The target is the KEOPS complex Pcc1-like subunit from Caldivirga.

Target sequence (residues cited without a prefix): MRQELIVNVKVRTSDCLNILKALKVDEVGLPEGIKTSINCINDEINYTVSAVVTDPKVTLSVWNTIDDFLRNLKAVLLVEDS

Starting antibody Fv (heavy chain H: and light chain L:, each numbered sequentially): VH: QVQLVQSGAEVKKPGSSVKVSCKASGGSFSNYAISWVRQAPGQGLEWMGWIFPFVSITNYAQKFQGRVIITADESSNTAYMELNSLKSEDTAVYYCAKNYNEDNHPIPPGLPGAFDIWGQGTMVTVSS VL: DIVLTQTPLSLPVSLGDQASISCRSSQSVVDSNGNTYLHWYLQKPGQSPKLLIYKASNRFSGVPDRFSGSGSGTDFTLKISRVEAEDLGVYFCSQGYGPFLLTFGAGTKLELK

A model of the two together, with the target as the first chain:
Amino acid sequence: MRQELIVNVKVRTSDCLNILKALKVDEVGLPEGIKTSINCINDEINYTVSAVVTDPKVTLSVWNTIDDFLRNLKAVLLVEDS
Amino acid sequence: QVQLVQSGAEVKKPGSSVKVSCKASGGSFSNYAISWVRQAPGQGLEWMGWIFPFVSITNYAQKFQGRVIITADESSNTAYMELNSLKSEDTAVYYCAKNYNEDNHPIPPGLPGAFDIWGQGTMVTVSS
Amino acid sequence: DIVLTQTPLSLPVSLGDQASISCRSSQSVVDSNGNTYLHWYLQKPGQSPKLLIYKASNRFSGVPDRFSGSGSGTDFTLKISRVEAEDLGVYFCSQGYGPFLLTFGAGTKLELK
């Protein structure tokens, strides 16, 4: 039987809506079988990646999707101590 | 260099909850992911989930979905694991562990998926 | 889930013996680039696990060179060329093929005859 993998990424930011708009512009086609959703609720970005795990490669594709999201987020946020 | 120090042993009744803390020292807490792994007496190791505190990425093993909550407080360099609706089979030593980030990647739990630093463990006993 | 099967579950030895512990995965833990997500730990009595070998064959910092790991695809081996008293305990393999479905083998107890 197939397993479903769901990963939730939460990012607290007071600039939630502007960051969300910047991230949507960078969105490109997803690997087959991977679904994402993103929203802004209560100063928190909620990014969800889901997939049916039919092959171990799917888990790495999910990881790469999240990695791409976080690299784009880091570019938008200008990482600082604090 | 990094050390993980966990809270003390707990005795709980069935149906209650437990929250175990894991305090990191000797490095930036936001630069690595923390996993929780448990070991029932005389049993093997069982991964429960992880958190990457920088962006609050969490992922839970299917067995624990709905019962486990993993959180982190960056200001105190402390991660927490809360397990709800405790049963006798939840009696175990609970470990926190740091993911090894060989390449110093900005998203540490990806590679190589190994745990290089472990806390000392917290015994949680669930009995009536 | 990827199931890891370790054999033997108990391995009695004399000090100075060579020891060999097997870990077999139910699915490949090697990606298309050849990266292997199979790791080994030693848990001594009363202690937390300690990382020995990561990515099948890489010794973690401070691990003696008498420990070696090998294998590919689904079949992996940890070898100890000359068992010392400090090597006694339970050995676990684990897999981290993707960060989301981590599992451990049941363990192999290395103990004196």
């Amino acid at each position: 039987m197939r397993q479903e993998l769901i990963v939730n990424v939460k990012v607290r930011t007071s600039d939630c809506l502007n960051i969300l708009k910047a991230l949507k512009v960078d969105e490109v086609g997803l690997p087959e079988g991977i679904k994402t959703s993103i929203n802004c609720i209560n100063d928190e970005i909620n990014y969800t990646v889901s997939a049916v795990v039919t092959d171990p490669k799917v888990t790495l594709s999910v990881w790469n999707t999240i990695d791409d999201f976080l690299r784009n987020l880091k570019a938008v946020l200008l990482v600082e101590d604090s | 260099q990094v050390q993980l120090v966990q809270s003390g042993a707990e005795v709980k009744k069935p149906g209650s909850s437990v929250k175990v803390s894991c305090k990191a020292s000797g490095g930036s807490f936001s630069n690595y992911a923390i996993s929780w792994v448990r070991q029932a007496p005389g049993q093997g190791l069982e991964w429960m989930g992880w958190i990457f505190p920088f962006v609050s990425i969490t992922n839970y093993a299917q067995k624990f979905q709905g019962r486990v909550i993993i959180t982190a407080d960056e200001s105190s360099n402390t991660a927490y694991m809360e397990l709800n609706s405790l049963k006798s089979e939840d009696t175990a030593v609970y470990y926190c562990a740091k993911n090894y980030n060989e390449d110093n990647h900005p998203i540490p739990p990806g590679l190589p998926g190994a745990f290089d630093i472990w806390g000392q463990g917290t015994m949680v006993t669930v009995s009536s | 889930d990827i199931v890891l099967t370790q054999t033997p579950l108990s391995l009695p030895v004399s000090l100075g013996d060579q020891a060999s512990i097997s870990c077999r995965s139910s699915q490949s833990v090697v990606d298309s680039n050849g990266n292997t997500y199979l790791h080994w730990y030693l848990q001594k009595p009363g202690q937390s696990p300690k990382l020995l070998i990561y990515k099948a064959s890489n010794r973690f910092s401070g691990v003696p060179d008498r420990f070696s790991g090998s294998g590919s695809g689904t079949d992996f081996t940890l070898k100890i060329s000359r068992v010392e008293a400090e090597d006694l305990g339970v050995y676990f393999c684990s897999q981290g093929y993707g960060p989301f479905l981590l599992t451990f083998g049941a363990g192999t107890k290395l103990e004196l005859k």

All structures and effects described here are computed rather than measured, with each outcome drawn from a comparison of predicted interfaces.

## Step 1: L:L101D

The L:L101D change is predicted to hurt binding. In the starting design, which is the initial baseline, this CDR-L3 leucine packs against V53 of the target. With aspartate, the model finds no reliable pose. A charged carboxylate is probably a poor substitute for leucine in this arrangement, where the partner is nonpolar. The baseline stays as it is.

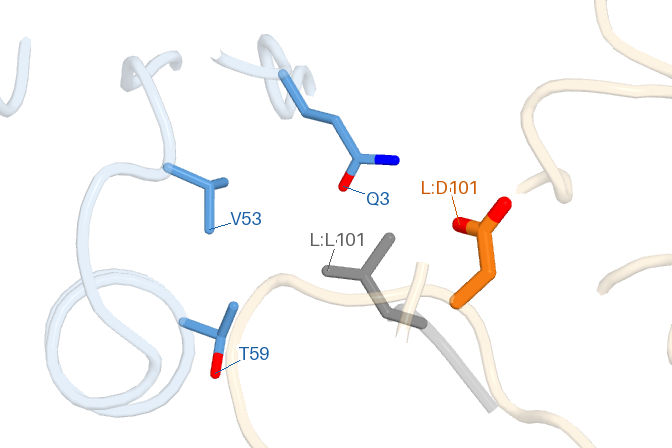
L:L101D overlaid on the earlier pose near Q3, V53 and T59, with the old side chain in gray, the new one in orange and target residues in blue. In every panel, a dashed line is a polar contact in that particular model; only those that persist from model to model count as bonds in the text.

## Step 2: L:F100V

The L:F100V variant is predicted to show weaker binding than the baseline. L:F100, in CDR-L3, lies against L5 and V7 on a target strand and V62, W63 and I66 on a helix. The valine variant cannot be placed with confidence. Valine is hydrophobic but likely too short to span this patch as the aromatic ring does, and the change is dropped.

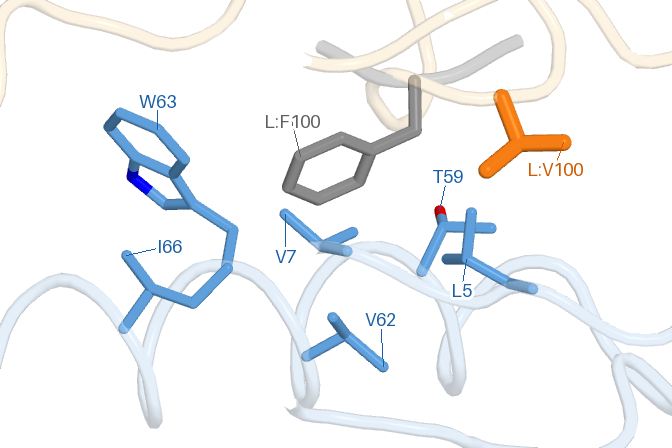
L:F100V overlaid on the earlier pose, with L5, V7, T59, V62, W63 and I66.

## Step 3: L:P99A

After L:P99A, the binder is expected to gain affinity over the baseline. The CDR-L3 proline packs on W63. Alanine keeps that contact, adds L60 and forms a backbone hydrogen bond to T59. Removing the proline ring frees an amide NH and relaxes the backbone, which may let the loop settle against the helix.

The wider interface shifts too. H:W50 now packs on W63, H:V55 meets V9, and the H:G110 backbone hydrogen-bonds to W63. Lost are the packing of H:S56 on K10 and of L:Y97 on P56, along with the backbone hydrogen bond between H:T58 and N8. The variant becomes the baseline.

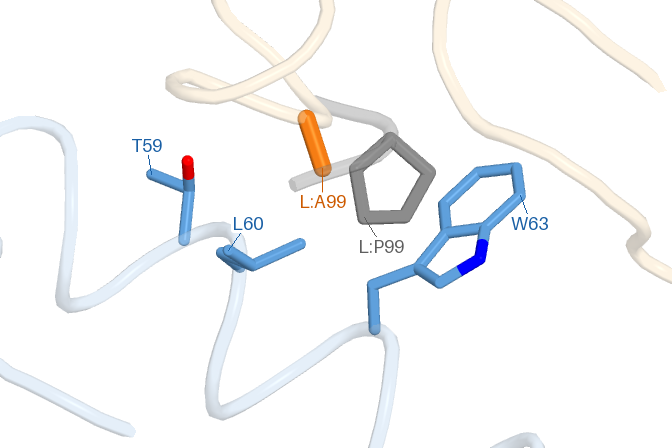
L:P99A beside T59, L60 and W63, with the old binder overlaid on the new pose.

## Step 4: L:F100N

Introducing L:F100N greatly decreases predicted affinity. In the current baseline, the ring contacts L5, V7, T59, V62 and W63, whereas the asparagine variant has no dependable pose. Both a smaller nonpolar residue and a smaller polar one have now fared worse, suggesting that this patch needs a large hydrophobic side chain. Phenylalanine is retained.

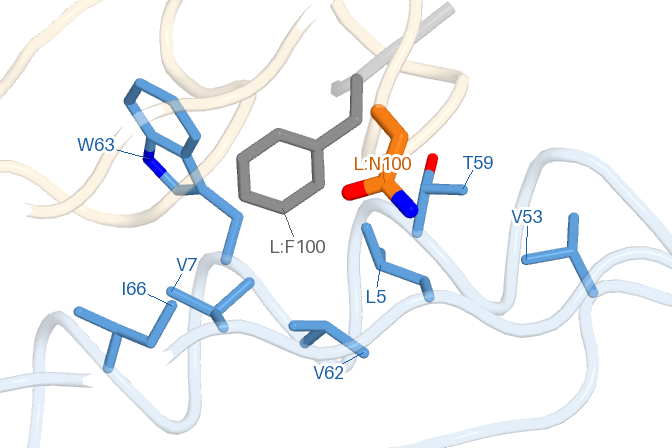
L:F100N overlaid on the earlier pose, with L5, V7, V53, T59, V62, W63 and I66.

## Step 5: L:L101D

On the baseline containing L:P99A, the L:L101D change is predicted to help binding. Here the leucine rests on T59 rather than V53. Aspartate instead packs against R2, in the target's N-terminal loop, and forms a salt bridge with it. R2 also gains hydrogen bonds from the backbones of H:Y60 and L:F100, and packing from H:Q62.

The same change was unfavorable in step 1, and the backgrounds differ only by L:P99A. The adjusted loop plausibly gives the carboxylate access to a positive partner, so the value of a substitution can depend on its neighbors. The change is carried forward.

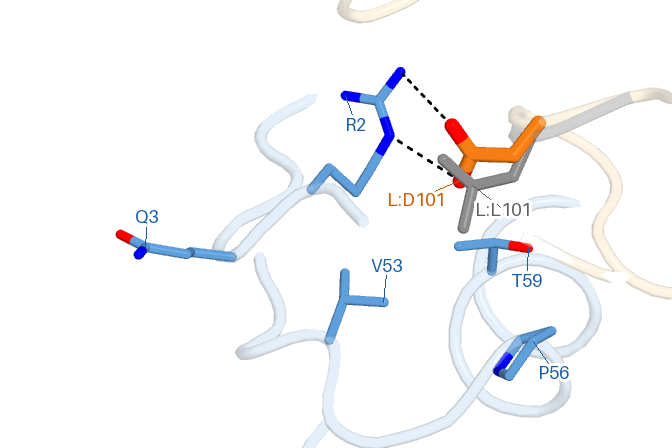
L:L101D with target residues R2, Q3, V53, P56 and T59.

## Step 6: L:G96S

The L:G96S variant is expected to show far weaker binding than the baseline. This CDR-L3 glycine only grazes L60, and with serine no convincing complex is modelled. So slight a contact does not explain the loss. The loop may need a backbone conformation, or a tight internal fit, that only glycine allows. The change is discarded.

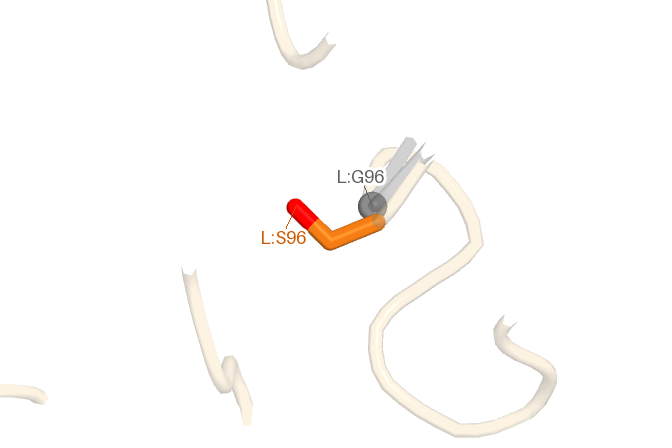
L:G96S overlaid on the earlier pose, with no target residue close enough to be drawn.

## Step 7: H:N31Q/L:G98F

After H:N31Q/L:G98F, a large loss in affinity is expected. H:N31, in CDR-H1, hydrogen-bonds to K74, while L:G98, in CDR-L3, lies in light contact with P56 and T59. The variant's pose is uncertain. Glutamine could overshoot the hydrogen bond, or phenylalanine could crowd the helix, but their effects cannot be separated. Neither is kept.

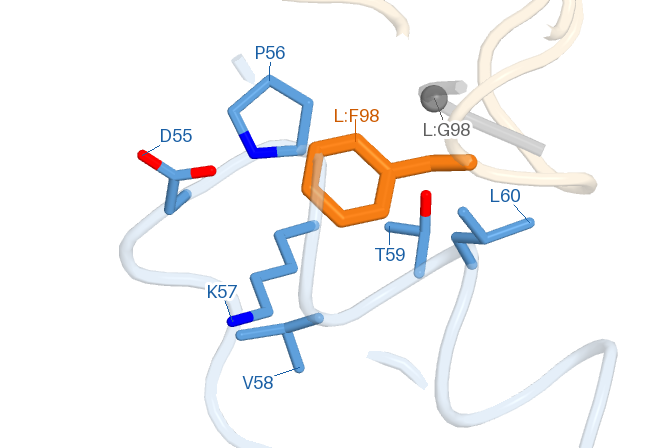
L:G98F overlaid on the earlier pose, with D55, P56, K57, V58, T59 and L60.

## Step 8: L:G96W/L:D101E

Introducing L:G96W/L:D101E sharply lowers predicted affinity. The baseline's marginal contact between L:G96 and L60 and its salt bridge between L:D101 and R2 give way to an unresolved pose. Glutamate preserves the charge but lengthens the side chain. Tryptophan is a reasonable suspect, since even serine was poorly tolerated at L:G96, although glutamate is not tested alone. The baseline stands.

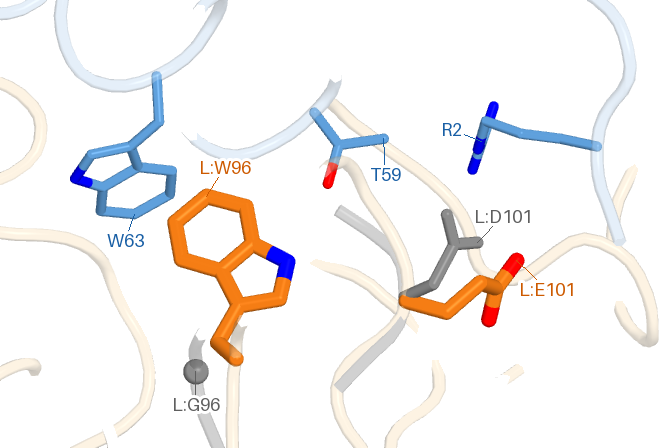
L:D101E and L:G96W overlaid on the earlier pose, with R2, T59 and W63.

## Step 9: H:P109H/H:P112W/L:Y97E

The H:P109H/H:P112W/L:Y97E combination is predicted to hurt binding severely. In CDR-H3, H:P109 packs on W63 and D67, and H:P112 on W63. In CDR-L3, L:Y97 covers K57 and L60. No trustworthy pose emerges for the variant. Replacing the prolines may both loosen the loop and crowd W63, while glutamate gives up aromatic packing on L60. The loss cannot be assigned to one change, and all are dropped.

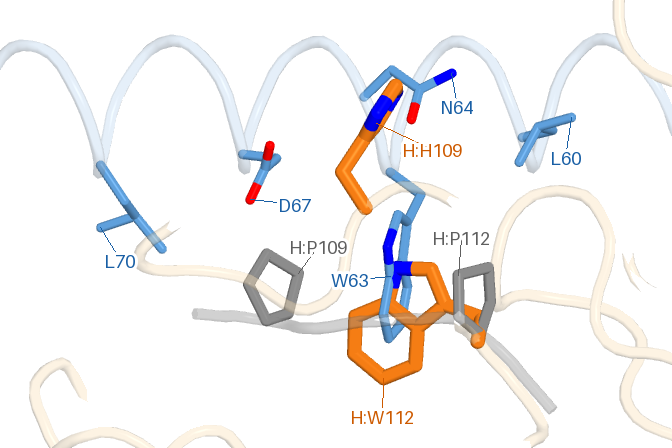
H:P109H and H:P112W overlaid on the earlier pose, with L60, W63, N64, D67 and L70.

## Step 10: H:W50L/H:I57T/H:P108V

The H:W50L/H:I57T/H:P108V variant is predicted to show stronger binding than the baseline. In CDR-H2, H:L50 retains the tryptophan's packing on W63 with less bulk. H:T57 exchanges the isoleucine's packing on V9 for a hydrogen bond to the N8 backbone, a natural role for a hydroxyl beside a strand. In CDR-H3, H:P108 only skims D67, L70 and K74, whereas valine packs on D67 and R71.

Nearby, H:H105 gains packing on R71 and K74, and H:P106 on K74, while H:I107 loses R71. Better contact with both strand and helix may account for the gain, but no single change can be credited. All three enter the baseline.

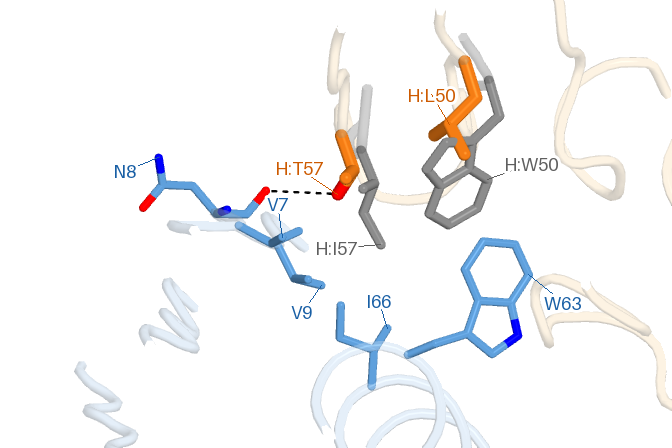
H:I57T and H:W50L with V7, N8, V9, W63 and I66.

## Step 11: L:A99R

After L:A99R, affinity is expected to fall far below the baseline. Alanine packs on L60 and W63 and hydrogen-bonds to T59 through its backbone. The arginine variant does not dock convincingly. Arginine also has a free backbone NH, so the likely difficulty is its long, charged side chain in a close, nonpolar site. Alanine stays.

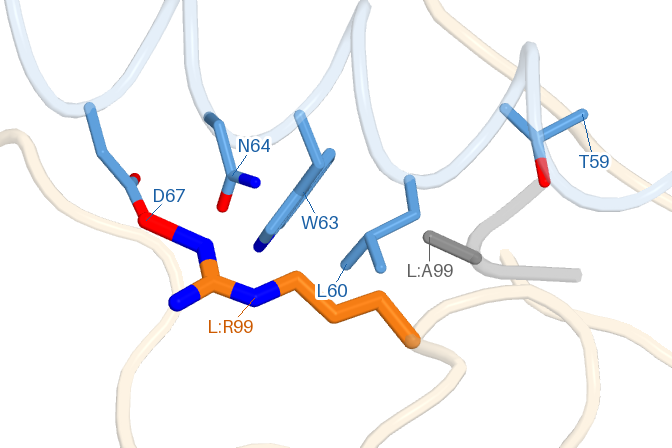
L:A99R with T59, L60, W63, N64 and D67.

## Step 12: H:T57M/L:G98L

Introducing H:T57M/L:G98L strongly reduces predicted affinity, and the binding mode becomes unclear. Methionine lacks the hydroxyl that links H:T57 to the N8 backbone, and leucine adds bulk where L:G98 brushes P56 and T59. Both variants that enlarge L:G98 fare badly, hinting at limited room, but each carries another change. The pair is not adopted.

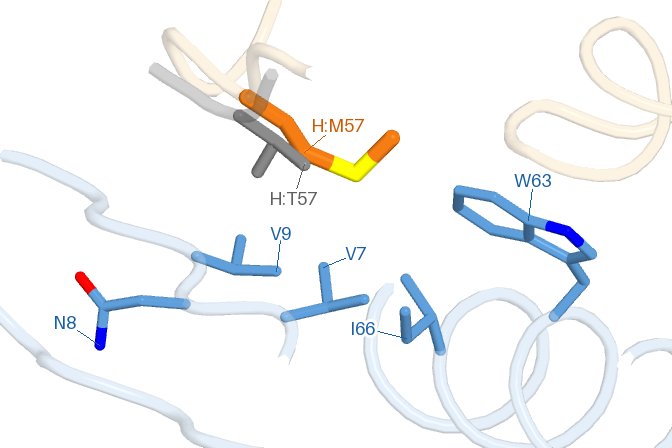
H:T57M with V7, N8, V9, W63 and I66.

## Step 13: H:P112I

The H:P112I change is predicted to hurt binding substantially. The proline packs on W63, and the isoleucine variant yields no credible pose. Hydrophobicity alone therefore seems insufficient. The compact ring probably both fits against the indole and shapes CDR-H3, which would also be consistent with step 9. Proline is retained.

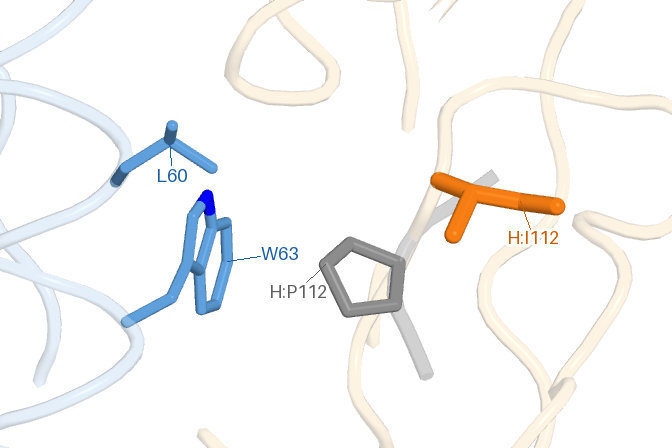
H:P112I beside L60 and W63.

## Step 14: H:D103Y

The H:D103Y variant is expected to bind on par with the baseline. The CDR-H3 aspartate forms a salt bridge with R71, whereas tyrosine makes no persistent target contact. H:H105 also loses its packing on K74. These losses cost little, perhaps because water competes for the charged groups and leaves the salt bridge with a small net benefit. The baseline keeps aspartate.

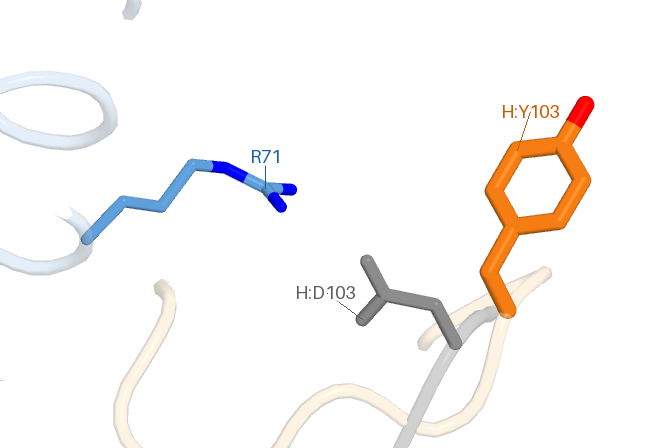
H:D103Y beside R71.

## Step 15: H:L50Y/H:P112I/L:Y97E

After H:L50Y/H:P112I/L:Y97E, the binder is expected to lose much of its affinity. In the baseline, H:L50 and H:P112 pack on W63, and L:Y97 on K57 and L60. The variant cannot be positioned reliably. H:P112I alone caused a large loss and could suffice here, so little can be concluded about the other two changes. None is carried forward.

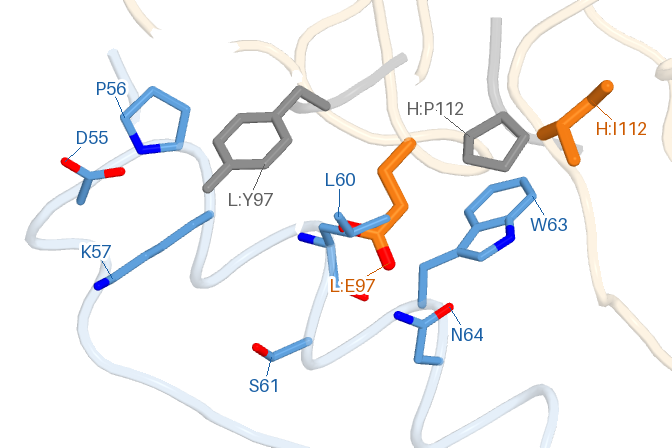
L:Y97E and H:P112I overlaid on the earlier pose, with D55, P56, K57, L60, S61, W63 and N64.

## Step 16: H:H105K/H:I107R

Introducing H:H105K/H:I107R increases predicted affinity, although both CDR-H3 positions end up with less direct contact. H:H105 packs on R71 and K74, which lysine only grazes. H:I107 packs on L70 and K74, whereas arginine just brushes L70.

Elsewhere, H:F54 and H:P109 gain packing on L70, H:P106 trades packing on K74 for a backbone hydrogen bond to it, and H:V108 loses D67. Charge pairing does not explain the gain, since positive residues are added near R71 and K74. The benefit may instead come from resettling the neighboring residues. Both changes are kept, with their separate contributions unknown.

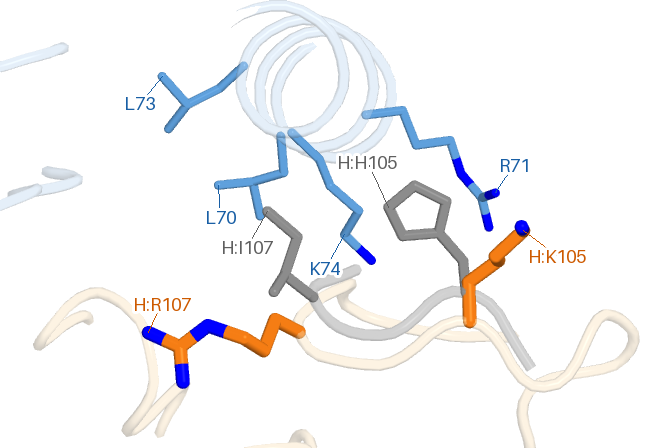
H:H105K and H:I107R with L70, R71, L73 and K74.

## Final design

The step 16 variant is the best overall, carrying H:W50L/H:I57T/H:H105K/H:I107R/H:P108V and L:P99A/L:L101D. Its interface is modelled with confidence, and it is predicted to bind far better than the starting design.

Final sequence: VH: QVQLVQSGAEVKKPGSSVKVSCKASGGSFSNYAISWVRQAPGQGLEWMGLIFPFVSTTNYAQKFQGRVIITADESSNTAYMELNSLKSEDTAVYYCAKNYNEDNKPRVPGLPGAFDIWGQGTMVTVSS VL: DIVLTQTPLSLPVSLGDQASISCRSSQSVVDSNGNTYLHWYLQKPGQSPKLLIYKASNRFSGVPDRFSGSGSGTDFTLKISRVEAEDLGVYFCSQGYGAFDLTFGAGTKLELK

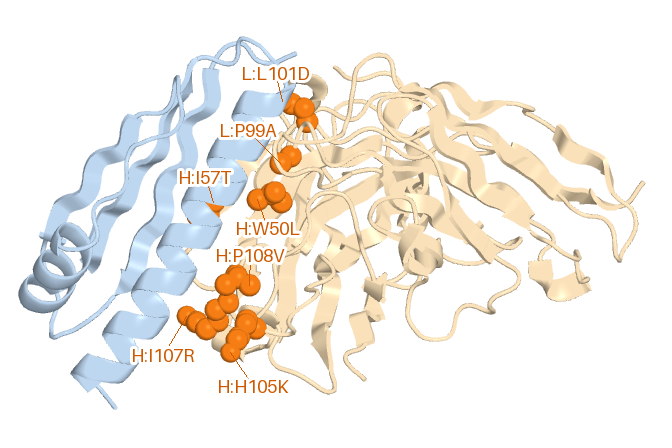
The final complex, with the target in pale blue, the binder in pale orange and side chains that differ from the start as orange spheres.

## What the target wants from a binder

The predictions favor close nonpolar packing around the target's W63. A large hydrophobic side chain, L:F100, bridges the helix and the L5/V7 strand. A small one, L:A99, sits against L60 and W63 while its backbone bonds to T59. H:P112 is preferred beside W63, with H:L50, H:F52 and H:P109 completing the surroundings. L:Y97 and L:Y37 cover L60, and H:F54 and H:P109 cover L70.

Favored polar contacts lie around this core. An aspartate at L:101 pairs with R2, a benefit seen only once L:P99A is present. The H:T57 hydroxyl and the H:V55 backbone engage the strand at N8 and K10, and the H:P106 backbone meets K74, though none of these is tested in isolation. The salt bridge from H:D103 to R71 appears dispensable.

The predictions argue against smaller or polar residues at L:F100, a long charged residue at L:A99, and replacement of L:G96 or H:P112. Added bulk at L:G98 and glutamate at L:Y97 are also suspect, but only on evidence from combined changes.